User: The target is the heat shock protein HslJ from Rhodobacterales.

Target sequence: MKQLALIALILLAACKDETISGYAEDGAVWQLESINGAAFKARATLTFPQPGKIAGSGPCNRYFGKQTAPYPWFSVDGVASTKRACPDMRAESVFFESLRKMTLSEATGATLILSNDAGDQMIFKTSE

Starting binder sequence: SKEEIFEITTKGYTIRGVRELLAKYGDNAAYNLYLYVTDPEGKEEVYKKRVSTFEQAVEFVYDVLKNFMTKEEADEKARFVLN

Co-folded model of the target and the binder:
């Protein structure tokens, strides 16, 4: 009786994902549409593959890192990326620089908005 | 020639992976893998190992990364950046 009750309490406590991955659509690939109101002229993506993780592709390179802030807060750190040169390297630098500055998230249907207190904003869309 | 192939940031450190092809033997290749570790103050150390397999490269990167993160995280990042 006591062993079963303890196991059940542990299982209940372990099920909650408070990060953005628990609020965004499972398996969604978020495609970057704009930064600070300007259309992003290259391809960049963002996903939440597991609680506390963030991954995707910049215009040139794959990346992953940690996103452990509770929703609606947002934070990217511990980033690992490949380093291939491509024509869109400047757009890629802007993507990563902007992503690192974001402190708030809002996931509503097919739209993901990242923002901060300085007024910076990134808008992502998903289709599947 | 040398080619930068990855970058990992953690706790203000930056680890850059640079590859230098040495030789090819049929379908296999040997290369030097250089790991440039830069601390938050900009001081740099360099680690070098000759590798010829994916798992040898993973082990080398892992051995450096495990000083900065958990062993599980080090293995995950090493495999990600080399694949």
């Amino acid at each position: 009786m006591k062993q079963l009750a303890l196991i059940a309490l542990i299982l209940l406590a372990a099920c909650k994902d408070e990060t953005i991955s628990g609020y965004a659509e499972d398996g969604a690939v978020w495609q970057l549409e704009s930064i600070n109101g300007a259309a992003f002229k290259a391809r960049a993506t963002l996903t939440f593959p597991q609680p506390g993780k963030i991954a995707g592709s910049g215009p040139c390179n794959r990346y992953f890192g940690k996103q452990t802030a509770p929703y609606p807060w947002f934070s990217v750190d511990g980033v690992a990326s490949t380093k291939r040169a491509c024509p869109d390297m400047r757009a890629e630098s802007v993507f990563f620089e902007s992503l690192r500055k974001m402190t708030l998230s809002e996931a509503t249907g097919a739209t993901l908005i990242l923002s901060n207190d300085a007024g910076d904003q990134m808008i992502f869309k998903t289709s599947e | 020639s040398k080619e930068e192939i990855f970058e990992i940031t953690t706790k203000g450190y930056t680890i850059r992976g640079v590859r230098e092809l040495l030789a090819k033997y049929g379908d296999n290749a040997a290369y030097n893998l250089y790991l440039y570790v830069t601390d938050p103050e900009g001081k740099e150390e360099v680690y070098k190992k000759r590798v010829s397999t994916f798992e040898q490269a993973v082990e080398f990167v892992y051995d450096v990364l495990k000083n900065f993160m958990t062993k599980e995280e080090a293995d995950e990042k090493a495999r990600f950046v080399l694949n």

Advisor: All structures and outcomes discussed here are a structural model's predictions, plausible but untested by experiment.

User: What happens when the binder carries both p.Glu7Phe and p.Phe80Val?

Advisor: The pair is predicted to impair binding severely. In the parent sequence, Glu7 on the first strand pairs its backbone with target Ser81 and forms a salt bridge with target Lys83. Phe80, on the binder's second helix, rests against target Arg62, Tyr63 and Phe64. The variant cannot be placed reliably on the target, and neither mutation can be blamed alone.

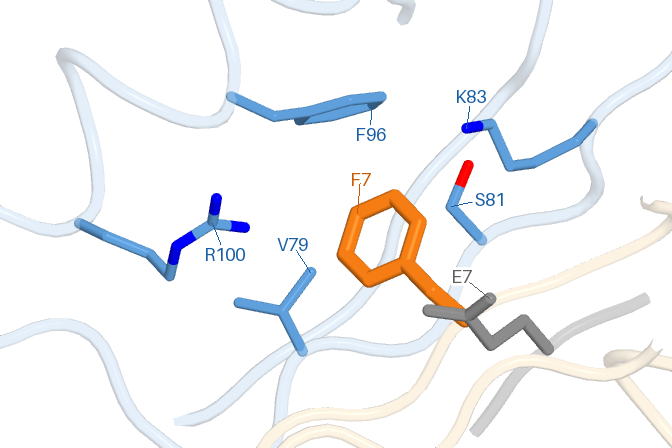
The p.Glu7Phe site, with the old side chain gray, the new one orange, and target residues, including Ser81 and Lys83, blue. Each close-up shows one of several predicted models, with close polar atoms joined by dashes; only those that persist from model to model count as bonds in the text.

User: What about p.Thr9Leu, on the first strand?

Advisor: Predicted binding is reduced. Binder Thr9 hydrogen-bonds to the backbone of target Val79, whereas the leucine variant has no dependable placement. Threonine branches at its beta carbon, which favors an extended strand, so leucine may support this pairing less well.

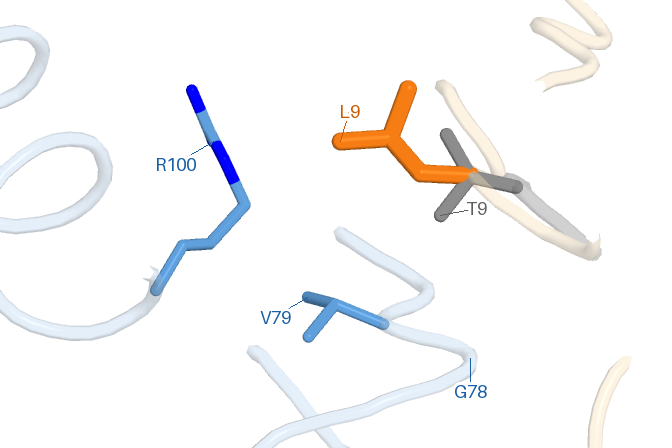
The p.Thr9Leu site beside target Gly78, Val79 and Arg100.

User: And p.Thr9Phe together with p.Lys77Tyr?

Advisor: This variant is far inferior by the score. Besides binder Thr9, it replaces Lys77 on the second helix, which lies against target Phe64 and Ala80 and hydrogen-bonds to the backbone of target Gly78. The new arrangement is too uncertain to show what either replacement does.

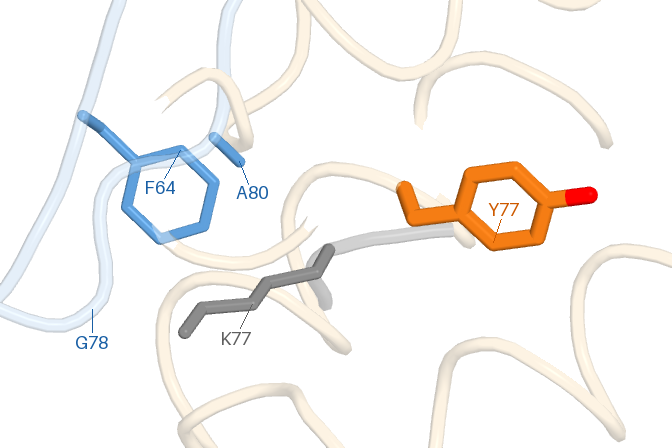
The p.Lys77Tyr site, overlaid on the parent's pose, with target Phe64, Gly78 and Ala80.

User: What does p.Lys77Tyr do alone?

Advisor: It is predicted to boost binding greatly, and this variant becomes the parent sequence. Binder Tyr77 keeps the lysine's contacts and adds packing against target Gly78, while binder Phe80 now reaches target Ala80. A rigid aromatic ring probably covers these small residues better than a flexible lysine. The comparison also points to p.Thr9Phe as the damaging mutation in the previous variant.

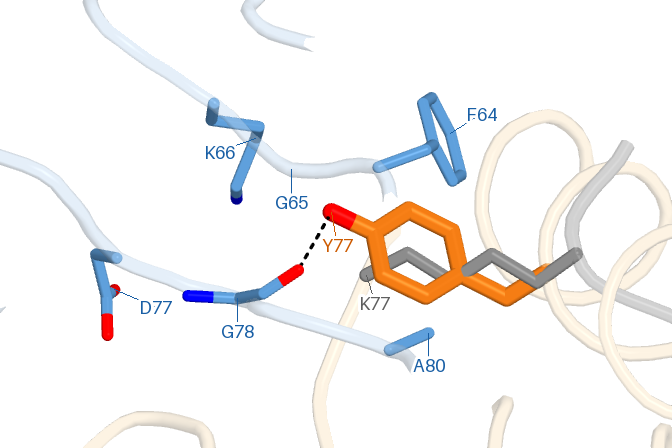
The p.Lys77Tyr site among target residues including Phe64, Gly78 and Ala80.

User: How does p.Phe6Glu fare, on the first strand?

Advisor: Predicted binding is sharply reduced. Binder Phe6 only grazes target Ser81, Thr82 and Lys83, yet with glutamate no trustworthy complex emerges. The ring may help hold the binder's strand in position, a job poorly suited to a charged side chain.

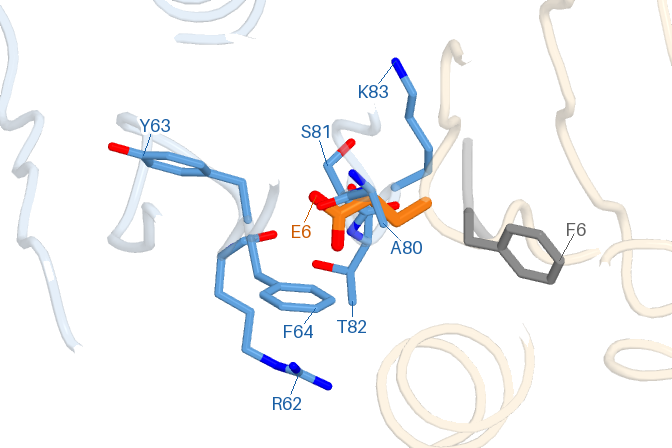
The p.Phe6Glu site, overlaid on the parent's pose, near target Ser81, Thr82 and Lys83.

User: What about p.Arg19Gln, on the second strand?

Advisor: Predicted binding is essentially unchanged. Neither arginine nor glutamine makes a lasting contact with the target, and the parent sequence keeps Arg19.

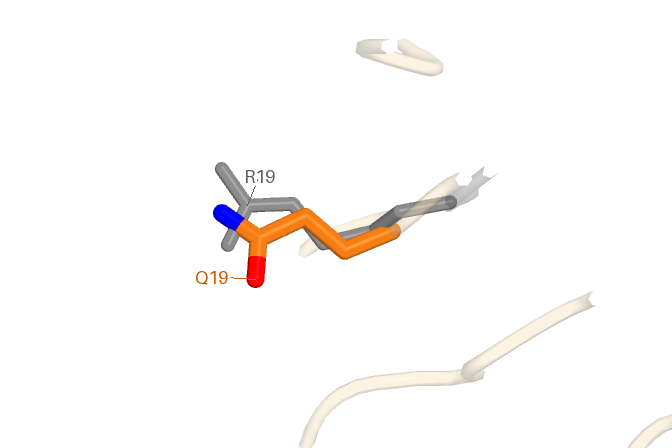
The p.Arg19Gln site, with no target residue close enough to draw.

User: And p.Glu73Ile, on the second helix?

Advisor: It is predicted to diminish binding greatly. Binder Glu73 forms a salt bridge with target Lys66, while isoleucine finds no consistent partner. Losing that charge pair is the likely cause.

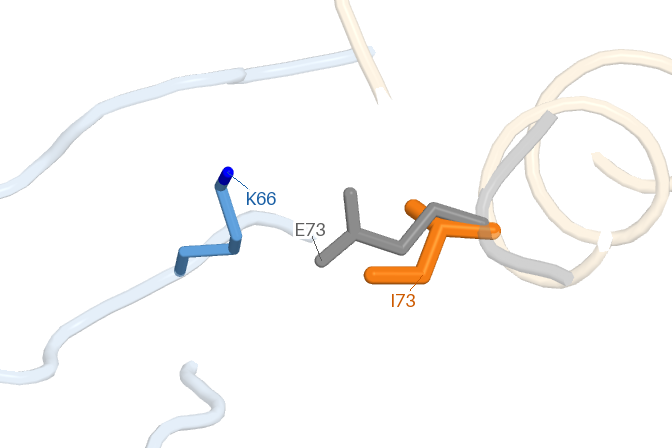
The p.Glu73Ile site with target Lys66.

User: What does p.Val64Leu do, on the first helix?

Advisor: The variant is about level by the score. Neither side chain engages the target steadily. Binder Asn83 gains a backbone hydrogen bond to target Arg62 without evident benefit, and the mutation is not carried forward.

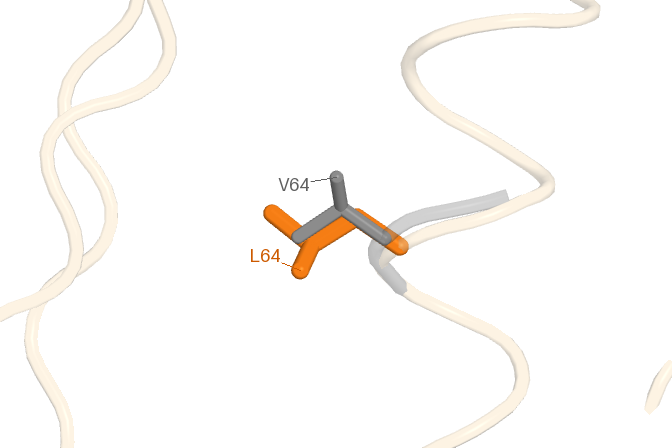
The p.Val64Leu site, with no target residue within drawing range.

User: How about p.Glu76Asp with p.Phe80Ala, both on the second helix?

Advisor: Together they are predicted to impair binding heavily. Binder Asp76 preserves the glutamate's salt bridge with target Lys53 but loses its packing against target Phe64. Alanine at binder position 80 touches only target Phe64, giving up the ring's other partners and the backbone hydrogen bond to target Arg62. Both side chains are shorter, and their effects cannot be separated here.

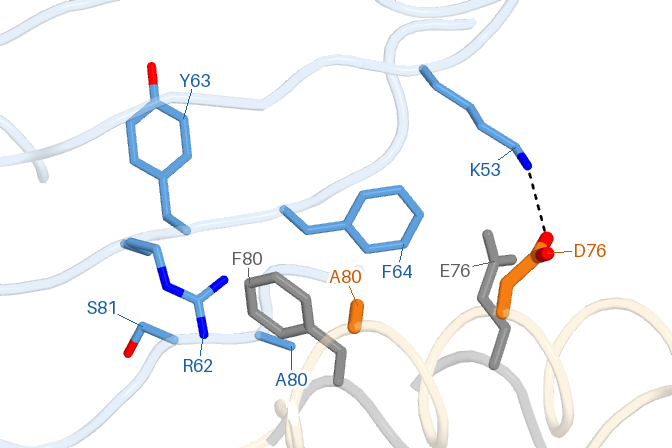
The p.Glu76Asp and p.Phe80Ala sites with target Lys53, Arg62, Tyr63 and Phe64.

User: What does p.Phe80Val do alone?

Advisor: It is inferior by the score. Valine still meets target Phe64 but loses target Arg62, Tyr63 and Ala80. Binder Val81 gains contact with target Phe64 as binder Glu76 loses it. Hydrophobicity alone seems insufficient at this position, which probably needs the ring's breadth.

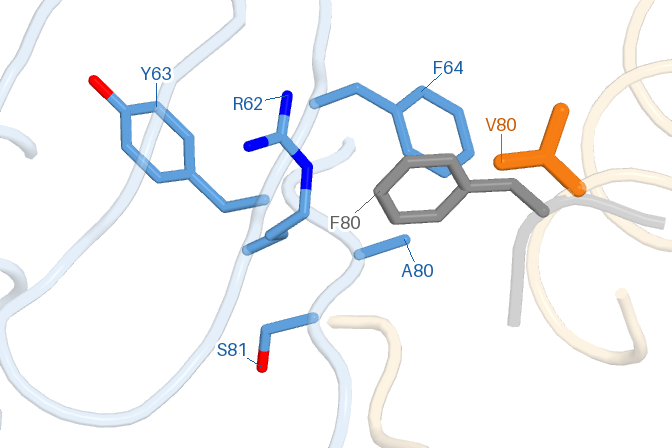
The p.Phe80Val site facing target Arg62, Tyr63, Phe64 and Ala80.

User: And p.Thr9Ile with p.Ala30Thr?

Advisor: Predicted binding is improved, and both mutations enter the parent sequence. Binder Ile9 keeps the backbone pairing with target Val79 and extends it to target Gly78. Position 30, on the binder's third strand, has no persistent target contact before or after. Isoleucine is beta-branched like threonine, unlike the leucine and phenylalanine tried earlier, so it may suit the strand. Still, neither mutation is tested alone, so the gain belongs to the pair.

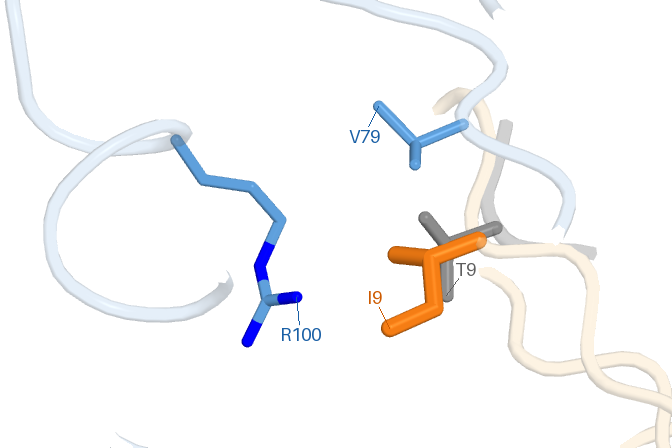
The p.Thr9Ile site beside target Val79 and Arg100.

User: What happens with p.Phe6Tyr?

Advisor: The mutation is predicted to diminish binding sharply. Tyrosine brushes target Ser81, Thr82 and Lys83 just as phenylalanine does, though binder Lys11 loses a backbone hydrogen bond to target Asp77. These contacts do not readily explain so large an effect, but the added hydroxyl may be unwelcome in nonpolar surroundings.

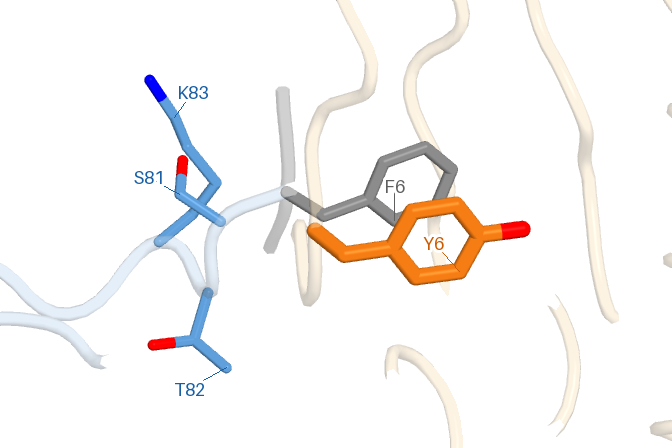
The p.Phe6Tyr site near target Ser81, Thr82 and Lys83.

User: And p.Phe6Leu?

Advisor: Predicted binding is reduced. Leucine retains faint contact with target Ser81 and Lys83 but not Thr82, and binder Val81 gains contact with target Ala80. It costs less than glutamate or tyrosine, suggesting that this position prefers a wholly nonpolar side chain, with phenylalanine the closest fit.

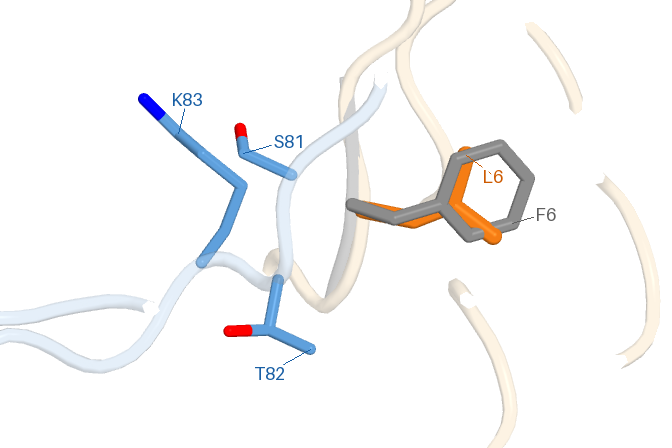
The p.Phe6Leu site near target Ser81, Thr82 and Lys83.

User: What about p.Lys11His, in the loop after the first strand?

Advisor: There is no appreciable change in predicted binding. Histidine loses the backbone hydrogen bond to target Asp77 and only skims target Lys66, while binder Ile9 loses its pairing with target Gly78. New packing, of binder Thr10 against target Gly78 and binder Glu73 against target Lys66, may compensate. The parent sequence keeps Lys11.

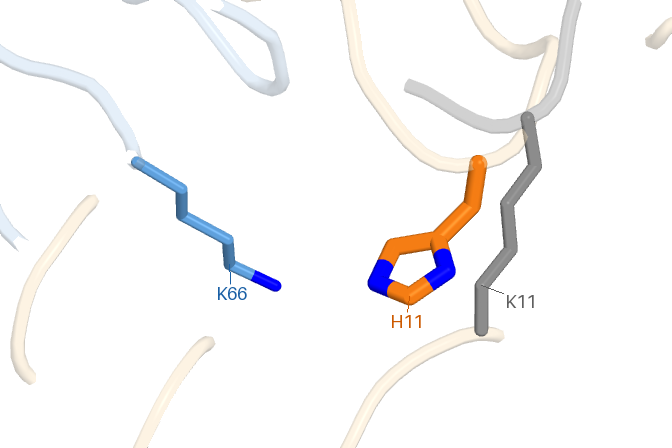
The p.Lys11His site with target Lys66, the old binder overlaid on the new pose.

User: How does p.Ile8Met fare, on the first strand?

Advisor: It is predicted to impair binding. Both side chains sit against target Ala80, but with methionine, binder Phe80 loses contact with that residue and binder Lys11 loses its bond to target Asp77. The compact, branched isoleucine may organize the neighboring contacts better.

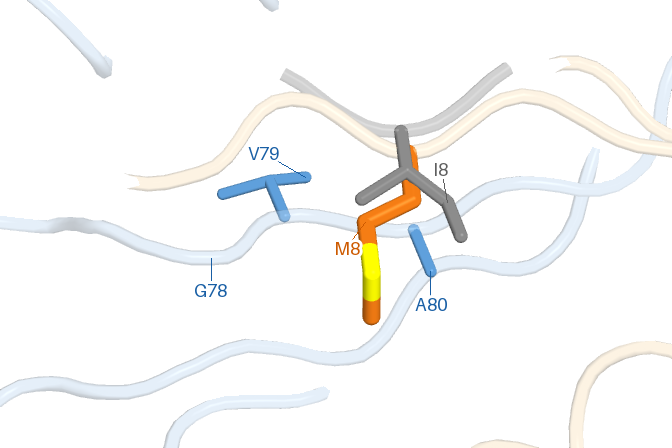
The p.Ile8Met site with target Gly78, Val79 and Ala80.

User: And p.Glu7Ser?

Advisor: This variant is inferior by the score. Serine maintains the backbone pairing with target Ser81 but loses the glutamate's packing and salt bridge with target Lys83. The bond from binder Lys11 to target Asp77 also disappears. A long acidic side chain appears to add something that backbone pairing cannot supply.

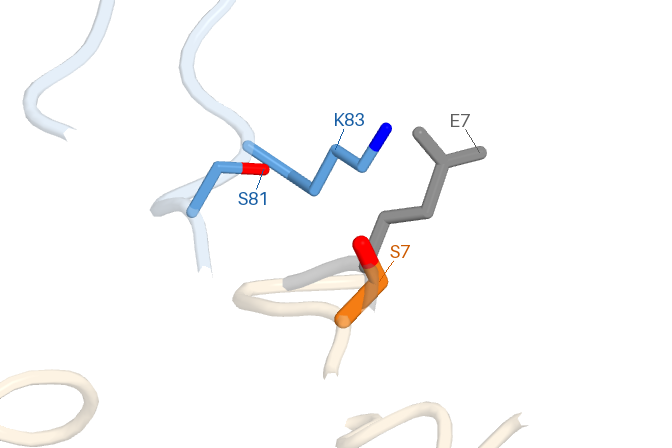
The p.Glu7Ser site beside target Ser81 and Lys83.

User: What does p.Ile5Asp do, earlier on that strand?

Advisor: Predicted binding stays about the same. Aspartate keeps the backbone hydrogen bond with target Lys83, although binder Glu4 no longer leans on that residue. An interaction made through the main chain plausibly tolerates very different side chains. Ile5 remains in the parent sequence.

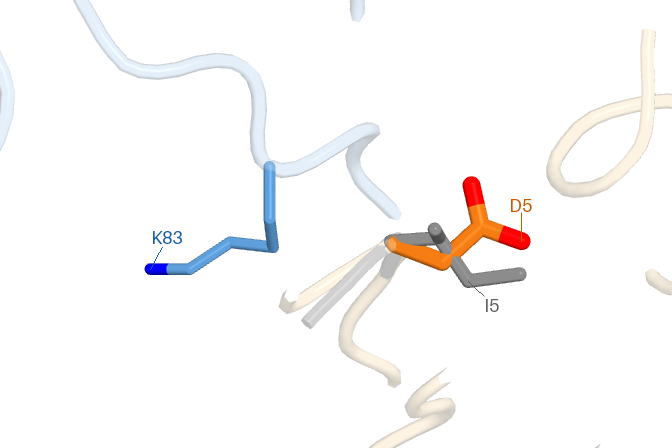
The p.Ile5Asp site with target Lys83.

User: What about p.Phe80Asp?

Advisor: Predicted binding is greatly reduced. Of the ring's partners, aspartate retains only target Phe64. Binder Val81 gains contact with that residue, but binder Glu76 loses it, and binder Lys11 loses its bond to target Asp77. Aspartate fares worse than valine did, perhaps because it both shrinks the side chain and brings a charge onto an aromatic surface.

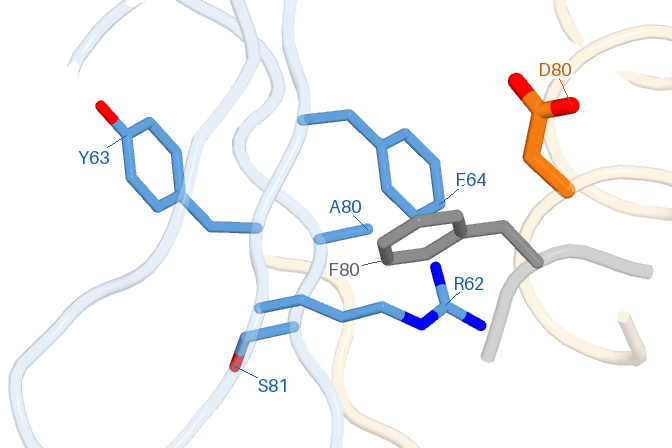
The p.Phe80Asp site facing target Arg62, Tyr63, Phe64 and Ala80.

User: And p.Thr10Ile, on the first strand?

Advisor: It is predicted to improve binding and joins the parent sequence. Binder Thr10 makes only glancing contact with target Asp77 and Gly78, whereas isoleucine settles against Gly78. Glycine leaves its backbone exposed, and the larger nonpolar side chain probably covers it while preserving beta-branching.

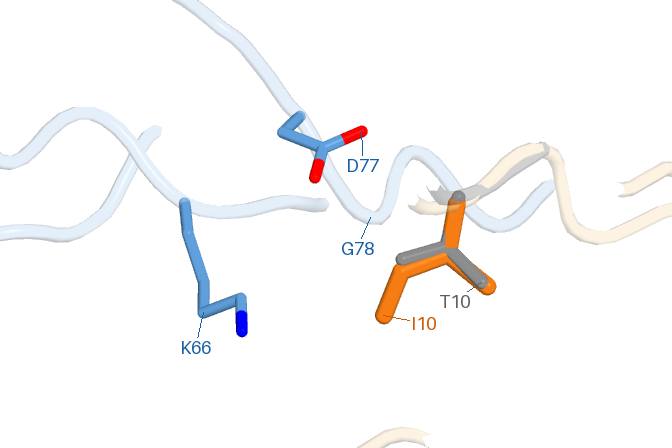
The p.Thr10Ile site near target Lys66, Asp77 and Gly78.

User: Which design is best overall?

Advisor: The design carrying p.Thr9Ile, p.Thr10Ile, p.Ala30Thr and p.Lys77Tyr. It is far superior to the starting binder by the score, and its interface is predicted with confidence.

Final sequence: SKEEIFEIIIKGYTIRGVRELLAKYGDNATYNLYLYVTDPEGKEEVYKKRVSTFEQAVEFVYDVLKNFMTKEEADEYARFVLN

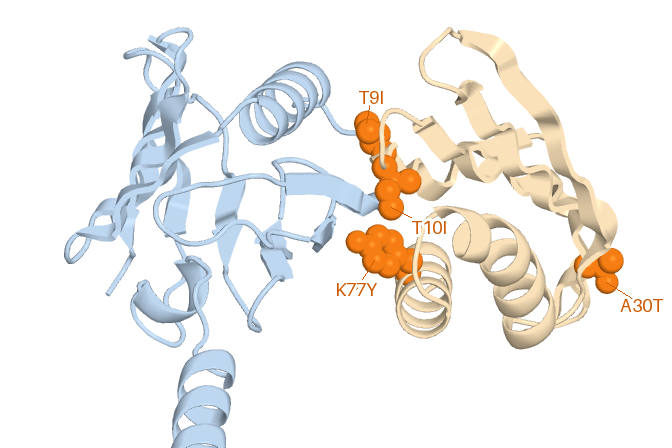
The whole final complex, with the target pale blue, the binder pale orange, and side chains that differ from the start as orange spheres.

User: What does this target want from a binder?

Advisor: The predictions favor a strand that pairs with the target's backbone between Gly78 and Lys83, alongside a helix covering the surface around target Phe64 and Ala80.

On the strand, binder positions 5, 7 and 9 supply the backbone hydrogen bonds. Position 5 tolerates aspartate, while position 7 favors glutamate beside target Lys83, although the final model shows packing there without the earlier salt bridge. Beta-branched isoleucines at binder positions 8, 9 and 10 meet target Ala80, Arg100 and Gly78, respectively, with the caveat that Ile9 is only seen together with Thr30. Binder Phe6 is worth keeping despite its slight contact.

On the helix, the predictions favor large aromatic side chains, Tyr77 and Phe80, over target Phe64 and Ala80. Beside them, binder Glu73 and Glu76 supply acidic partners for target Lys66 and Lys53.

In the binder, the predictions argue against small or charged residues at position 80, leucine or phenylalanine at 9, methionine at 8, replacing Phe6, and removing the acids at 7 or 73.